# Substitutions in a minibinder against a Treponema helix-turn-helix regulator

The target was a helix-turn-helix transcriptional regulator from Treponema, possibly a single domain of the protein.

Target sequence: MQVDYTKLWSRYKEMGHKNKTDLIEMAGISTNILAKLTKGEFISMDSIQRICKALNCDVGDICVINNVEG

Starting minibinder: SIMEKILTRYFLEFVANAGKTISPKDLDDIKALIAMIVNDHKDAKTEEEKQKFVDDFTAILKNGGKELGITVYTEAEIKAIAKSAVEEAFAAVQ

Here is the predicted structure of the unmutated complex.
């Protein structure tokens, strides 16, 4: 897992949103981006911007980069 | 159903991006979407609800392959993939 998106879903739930799939319409992102959020993969800064705008926050509020090397 | 809505949208995006064949990577992405949907519905964790998700996924992949000209997996293969994804999602909550 390259990115931890737990913060995103915590904030999403705090704002009163129940179904994660509603983020597609709310932020204007694709199902492909949603899949990447679930898998902890990198997404574009454009996608980050869309999500942050929808959740009224900044990149540090939605993710933590996992730089651990084994 | 929500499963049908999301997977249909996925396949429309796939075709719009000139996709012709569902790769192992694409299947992995589809499994991730299924896991998210199942996780959202974990409060209704009956075997009937699990089977409904498997049936919906199977039907969408079967119909999407046929109608959109995408490669066709056997129904048995699709069911096995859908069942595996649903079981993984429910187990991950524990």
């Amino acid at each position: 897992m390259q990115v931890d998106y737990t913060k995103l879903w915590s904030r999403y739930k705090e704002m009163g949103h129940k179904n994660k799939t509603d983020l597609i319409e709310m932020a204007g992102i694709s199902t492909n981006i949603l899949a990447k959020l679930t898998k902890g993969e990198f997404i574009s800064m454009d996608s980050i911007q869309r999500i942050c705008k929808a959740l009224n926050c900044d990149v540090g509020d939605i993710c933590v980069i996992n730089n651990v090397e084994g | 159903s929500i499963m049908e809505k999301i997977l249909t949208r996925y396949f429309l995006e796939f075709v719009a991006n000139a996709g012709k064949t569902i790769s192992p990577k694409d299947l992995d992405d589809i499994k991730a979407l299924i896991a998210m949907i199942v996780n959202d519905h974990k409060d209704a964790k009956t075997e009937e609800e699990k089977q409904k998700f498997v049936d919906d996924f199977t039907a969408i992949l079967k119909n999407g392959g046929k109608e959109l000209g995408i490669t066709v997996y056997t129904e048995a293969e699709i069911k096995a993939i859908a069942k595996s994804a649903v079981e993984e999602a429910f187990a991950a909550v524990q």

The structures and binding effects described here, however plausible, were computed and not measured.

## 1. N39S

Asn39, in the binder's second helix, only grazed the target's Lys20. Replacing it with serine was predicted to be harmless, and the starting sequence remained the best design so far. Ser39 brushed the same lysine, so one small polar side chain probably served as well as another at this edge. Elsewhere, the binder's Glu13 lost its hydrogen bond to the backbone of target Asn32, at no evident cost.

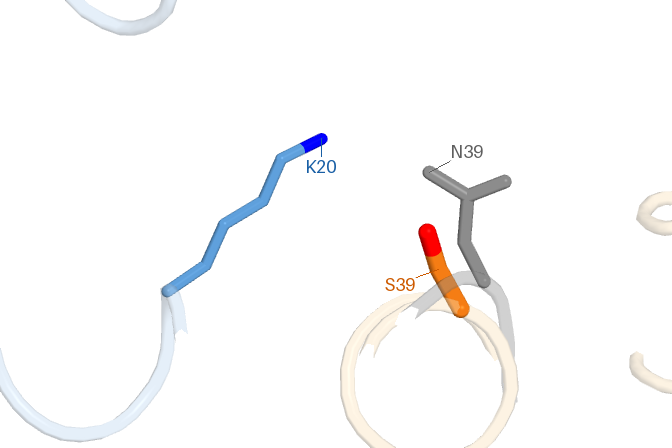
N39S beside target Lys20, with the old side chain in gray, the new one in orange and the target in blue. The close-ups each come from a single predicted structure, whose polar contacts are dashed; the description keeps to bonds found in a majority of the models.

## 2. A59G

Ala59, in the binder's third helix, had no lasting contact with the target. The glycine mutant was predicted to bind about as tightly as the start and was not kept. Gly59 made no steady contact either. Glycine tends to loosen a helix, but any such penalty was too small to show.

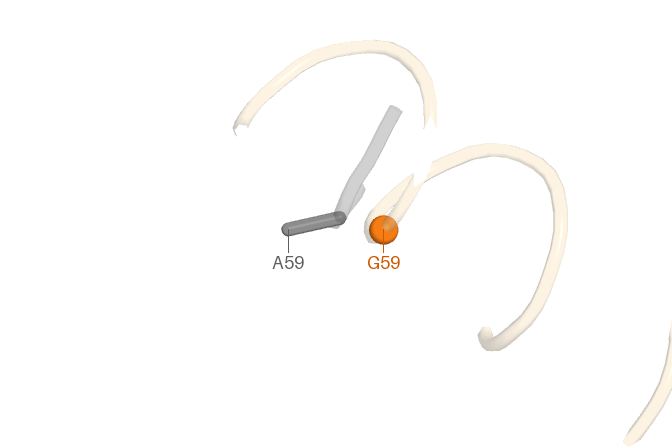
A59G, with no target residue near enough to be drawn.

## 3. G64A

Gly64, farther along the binder's third helix, also lacked a steady partner on the target. Alanine here was predicted to be helpful, and this mutant became the best design so far. Ala64 formed no lasting contact, so the interface did not explain the gain. Alanine favors a helix much more than glycine does, and its small methyl group may have steadied the fold while needing little room.

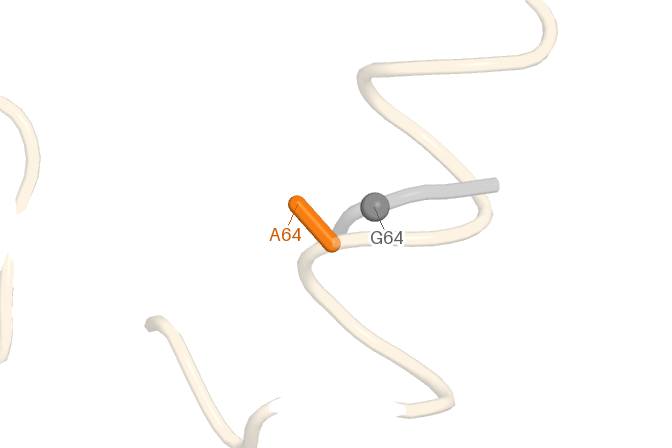
G64A, shown without target residues because none lay close enough.

## 4. N63H

The neighboring binder residue, Asn63, was not engaged with the target. Its substitution by histidine was predicted to make no real difference and was not carried forward. His63 found no steady partner either, which probably left its ring with nothing to contribute in this pose.

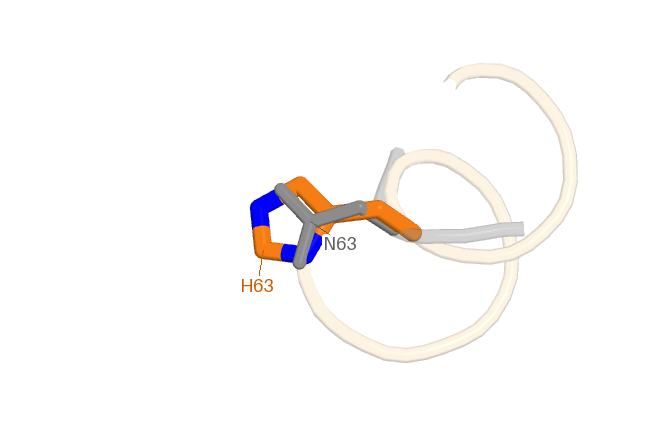
N63H, with the target too distant to be drawn.

## 5. D29S

Asp29, in the binder's second helix, rested against target Ala35 and formed a salt bridge with Lys39, but also lay near the target's like-charged Glu41. Serine was predicted to be harmless, and the best design so far kept its aspartate.

Ser29 hydrogen-bonded to target Lys39, and the binder's Lys25 no longer sat close to that lysine. The weaker attraction of a neutral hydroxyl may have been offset by relief from repulsion between like charges.

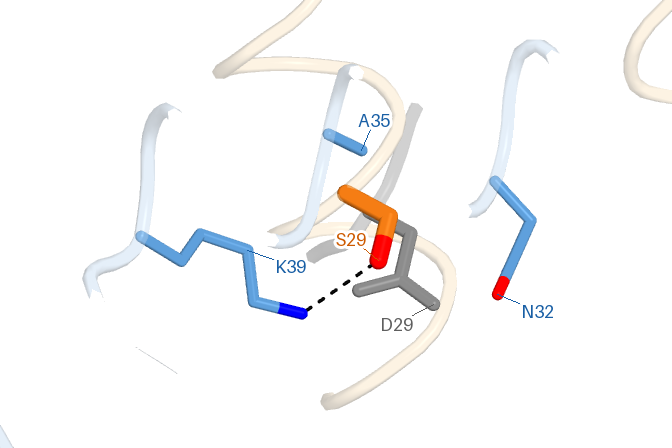
D29S with target Asn32, Ala35 and Lys39.

## 6. A59G

The binder's Ala59, still without a steady target contact, was changed to glycine again, this time in the design carrying G64A. Predicted binding was essentially unchanged, and alanine stayed. Gly59 again found no partner, suggesting that the methyl group mattered little in this arrangement.

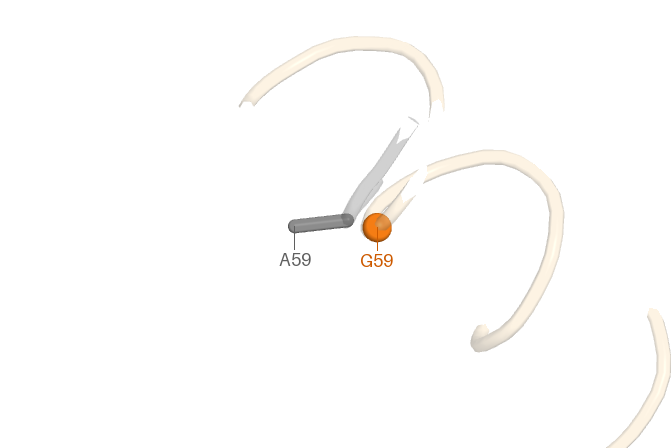
A59G, with no target residue within drawing range.

## 7. I6L

Ile6, in the binder's first helix, lay against target Thr21. The leucine mutant was predicted to bind more weakly and was dropped. Leu6 still met Thr21 and also reached target Thr31, so lost contact did not account for the result. Leucine branches farther from the backbone than isoleucine, and that shape may have fitted the space less well.

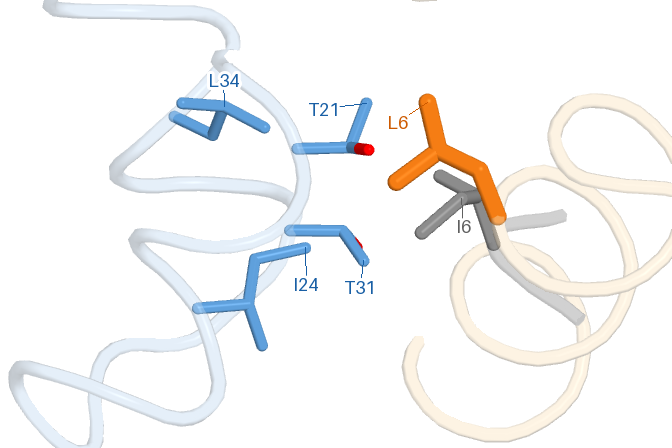
I6L among target Thr21, Ile24, Thr31 and Leu34.

## 8. D40F

Asp40, in the binder's second helix, nestled against target Asn19 and Lys20. It hydrogen-bonded to the backbone of Lys20 and to both the backbone and side chain of Thr21. Phenylalanine was predicted to be very harmful and was rejected.

The binder shifted, leaving Phe40 just skimming target Lys18. The binder's Arg9 lost its salt bridge with target Glu25 and its contacts with Ile24 and Thr31. On the other hand, binder Asp29 met target Asn32, and binder Asp56 reached target Asn19 and Thr21. A carboxylate suits the exposed backbone NH groups at the start of a helix, and a bulky nonpolar ring probably could not take over that role.

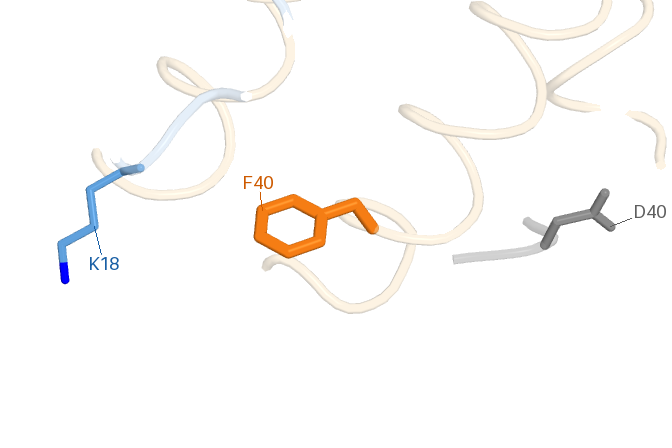
D40F near target Lys18, with the old binder laid onto the new pose.

## 9. D40L

Leucine was next to replace the binder's Asp40, with its polar contacts along target Asn19, Lys20 and Thr21. Weaker binding was predicted, and the mutant was set aside.

Leu40 leaned on target Lys20 but made no hydrogen bonds. The pose moved, Arg9 of the binder again lost its partners, and binder Asp56 hydrogen-bonded to target Asn19 and Thr21. The penalty was smaller than with phenylalanine, perhaps because leucine was easier to accommodate, but nonpolar contact apparently could not make up for the carboxylate.

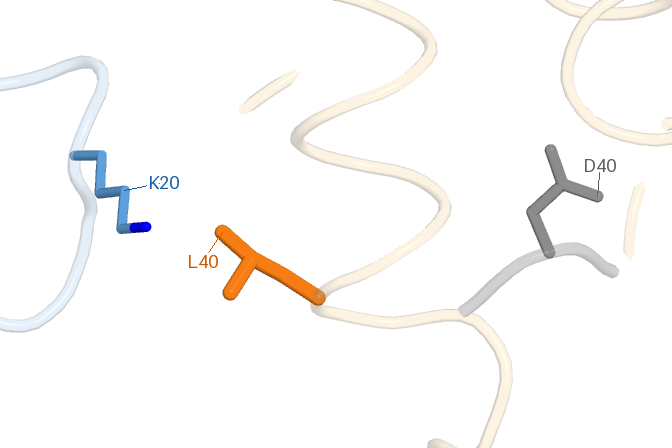
D40L beside target Lys20, with the old binder superimposed on the new pose.

## 10. A32V

Ala32, in the binder's second helix, sat against target Ala35, Thr38 and Lys39. Valine was predicted to be harmless but offered no gain, so alanine was retained. Val32 touched the same residues, and the binder's Asp29 was no longer near target Glu41. The site seemed to have room for a slightly larger nonpolar group without rewarding it.

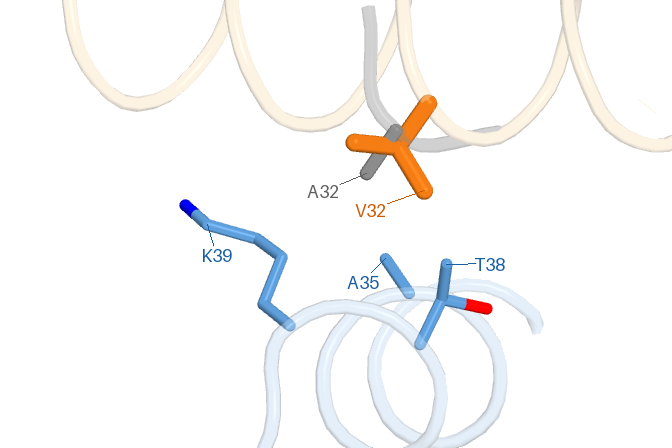
A32V against target Ala35, Thr38 and Lys39.

## 11. D40W

The binder's Asp40, hydrogen-bonded to target Lys20 and Thr21, was changed to tryptophan. This mutant was predicted to bind much more weakly and was discarded.

Trp40 lay against target Lys20 and hydrogen-bonded to the backbone of Lys18. In the shifted pose, the binder's Lys52 backbone and Asp56 bonded to target Asn19, while binder Arg9 again came away. As with phenylalanine, a large ring probably fitted poorly where a compact anion had been.

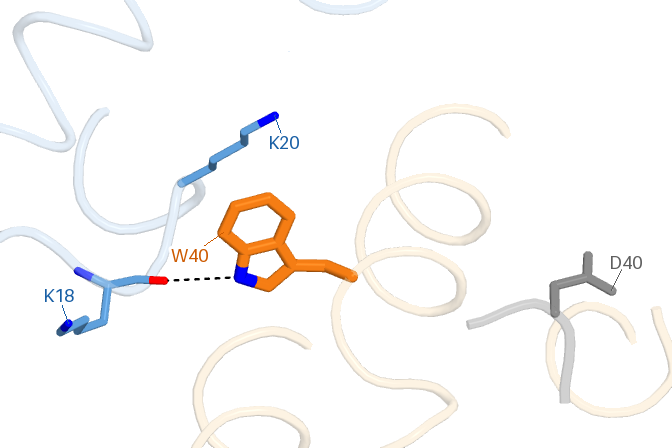
D40W with target Lys18 and Lys20, the old binder overlaid on the new pose.

## 12. D40N

Asparagine, nearly the same shape as aspartate but uncharged, was placed at binder position 40, where Asp40 met target Asn19, Lys20 and Thr21. The substitution was predicted to be harmful and was not kept.

Asn40 made only glancing contact with target Lys20, and the pose shifted. The binder's Arg9 lost its contacts, Asp56 reached target Asn19 and Thr21, and Lys52 came near the like-charged target Lys18. Since even this close mimic fell short, the negative charge probably mattered, with aromatic bulk adding a further penalty.

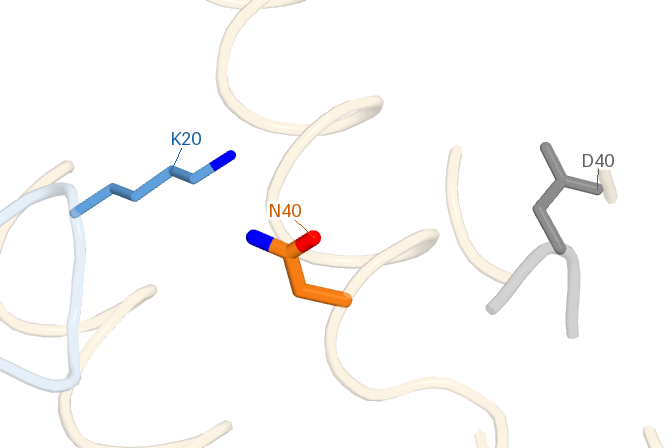
D40N next to target Lys20, with the old binder laid over the new pose.

## 13. E13N

Glu13, in the binder's first helix, lay against target Ser30 and Thr31, hydrogen-bonding to Thr31 and to the backbones of Thr31 and Asn32. With asparagine in its place, the binder was predicted to bind much more tightly, and this mutant became the best design so far.

Asn13 itself had no steady target contact. The binder settled into a different pose, in which its Asp26 and Asp29 hydrogen-bonded to target Asn32 and its Asp40 formed a salt bridge with target Lys20. Removing the glutamate may have released the binder from a less favorable arrangement. Binder Arg9 lost target Ile24, Glu25 and Thr31 here too, so that loss alone was unlikely to explain the results at position 40.

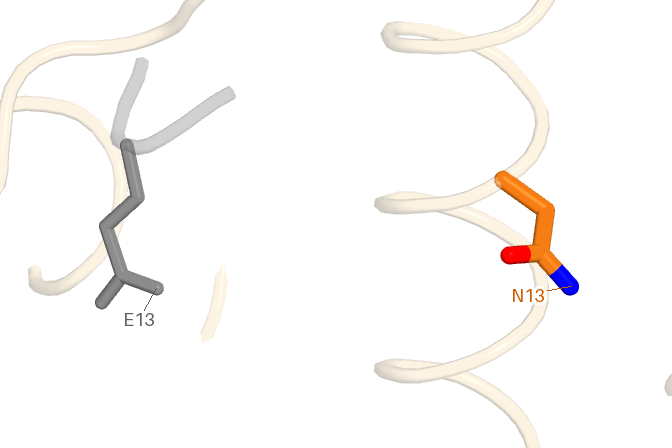
E13N, with the old binder laid onto the new pose and no target residue close enough to draw.

## 14. A64L

In the new pose, the binder's Ala64 lightly brushed target Thr31. Leucine was predicted to be strongly harmful, so alanine stayed. Leu64 made no more of Thr31, and the salt bridge between binder Lys62 and target Glu25 disappeared. Both alanine and leucine favor helices, so size was the likelier problem. The larger side chain may have disturbed how the third helix was seated.

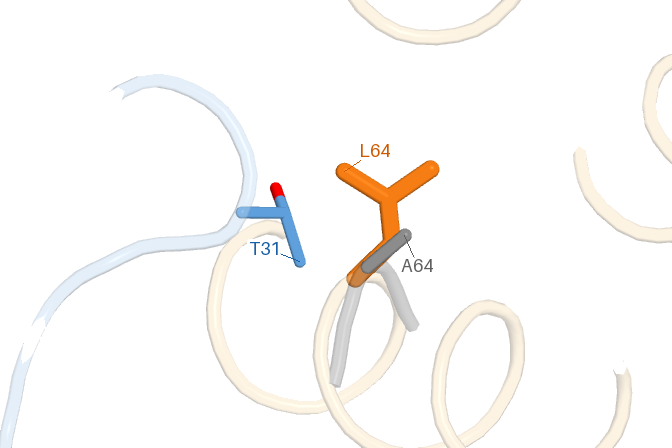
A64L beside target Thr31.

## 15. D55K

Asp55, in the binder's third helix, had only marginal contact with target Asn19. Reversing its charge with lysine was predicted to be harmless, and the best design so far was unchanged. Lys55 formed a salt bridge with target Asp22, and binder Asp56 gained a hydrogen bond to target Asn19. These additions brought no clear benefit, possibly because water competes well for polar groups at the rim of an interface.

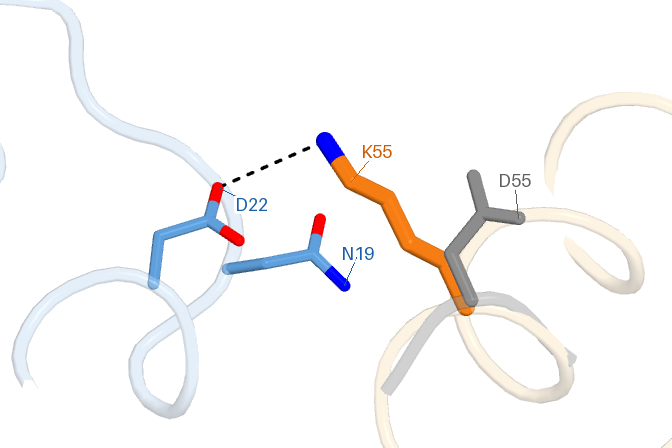
D55K with target Asn19 and Asp22.

## 16. E67A

Glu67, in the binder's third helix, lay against target Ser30 and Thr31 and hydrogen-bonded to the backbone and side chain of Thr31, much as Glu13 had in the earlier pose. The alanine mutant was predicted to bind more weakly and was dropped.

Ala67 had no lasting target contact, and the binder's Ala59 replaced Ile60 against target Thr21. A methyl group can neither reach as far as glutamate nor accept hydrogen bonds, which probably explained the loss.

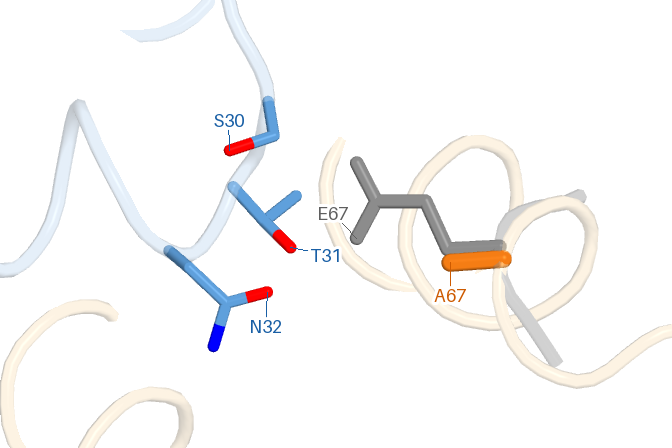
E67A near target Ser30, Thr31 and Asn32.

## 17. K52S and N63H

Two substitutions were made together in the binder's third helix. Lys52 hydrogen-bonded through its backbone to target Asn19 but lay near the like-charged Lys18, while Asn63 now rested on target Ile24. The pair was predicted to be helpful, and both were carried forward.

Ser52 kept the backbone bond without placing a positive charge by Lys18. His63 lay against target Ile24 and Glu25 and hydrogen-bonded to Glu25, and binder Ala59 gained contact with target Thr21. Less repulsion, a better fit at position 63, or both could have contributed. Neither substitution was tested alone in this pose, and the neutral result for N63H in mutant 4 came when that position had no partner.

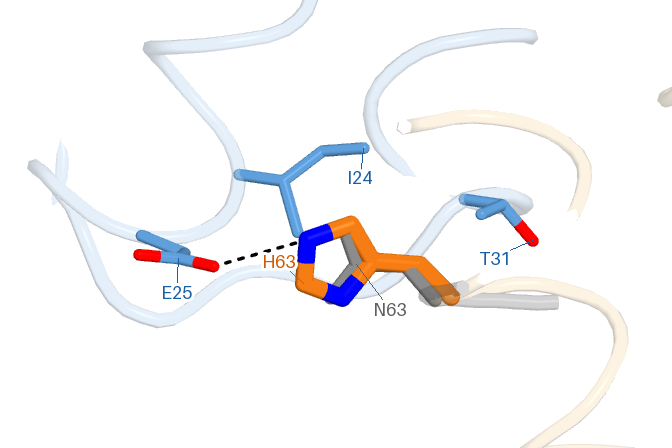
N63H with target Ile24, Glu25 and Thr31.

## The best design and what the target favors

Mutant 17 was the best overall, carrying E13N, K52S, N63H and G64A. It was predicted to bind much more tightly than the start, with a confidently modelled interface.

Final sequence: SIMEKILTRYFLNFVANAGKTISPKDLDDIKALIAMIVNDHKDAKTEEEKQSFVDDFTAILKHAGKELGITVYTEAEIKAIAKSAVEEAFAAVQ

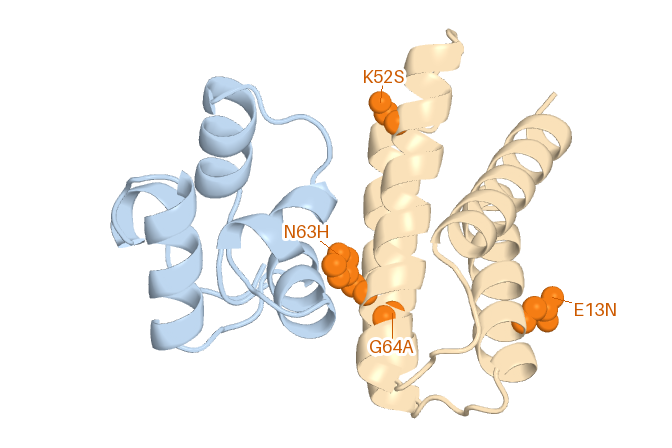
The final complex, with the target in pale blue, the binder in pale orange and the side chains that differ from the start as orange spheres.

The predictions favored a binder that met this target with its second and third helices. On the second, acidic residues faced target lysines, with Asp40 at Lys20 and Asp28 and Asp29 at Lys39, while Asp26 and Asp29 bonded to target Asn32. Between them, nonpolar Ala32, Leu33 and Met36 covered target Lys20, Thr31, Leu34, Ala35, Thr38 and Lys39, although Leu33 and Met36 were never varied. In the earlier pose, serine at 29 and valine at 32 were tolerated, but every replacement tried for Asp40 was predicted to be harmful.

On the third helix, the predictions favored glutamate over alanine at 67 for bonding to target Thr31, and alanine at 64, where it fared better than glycine or leucine. Binder Asp56, Ala59 and Ile60 gathered around target Thr21, and Lys62 and His63 offered polar partners to target Glu25. Serine at 52 and histidine at 63 were supported only as a pair.

The features to avoid, by these predictions, were an uncharged and especially an aromatic residue at binder position 40, bulk at 64 and, in the earlier pose, leucine at 6. Glutamate at 13 was also disfavored despite its hydrogen bonds, suggesting that a contact was only as useful as the pose it supported.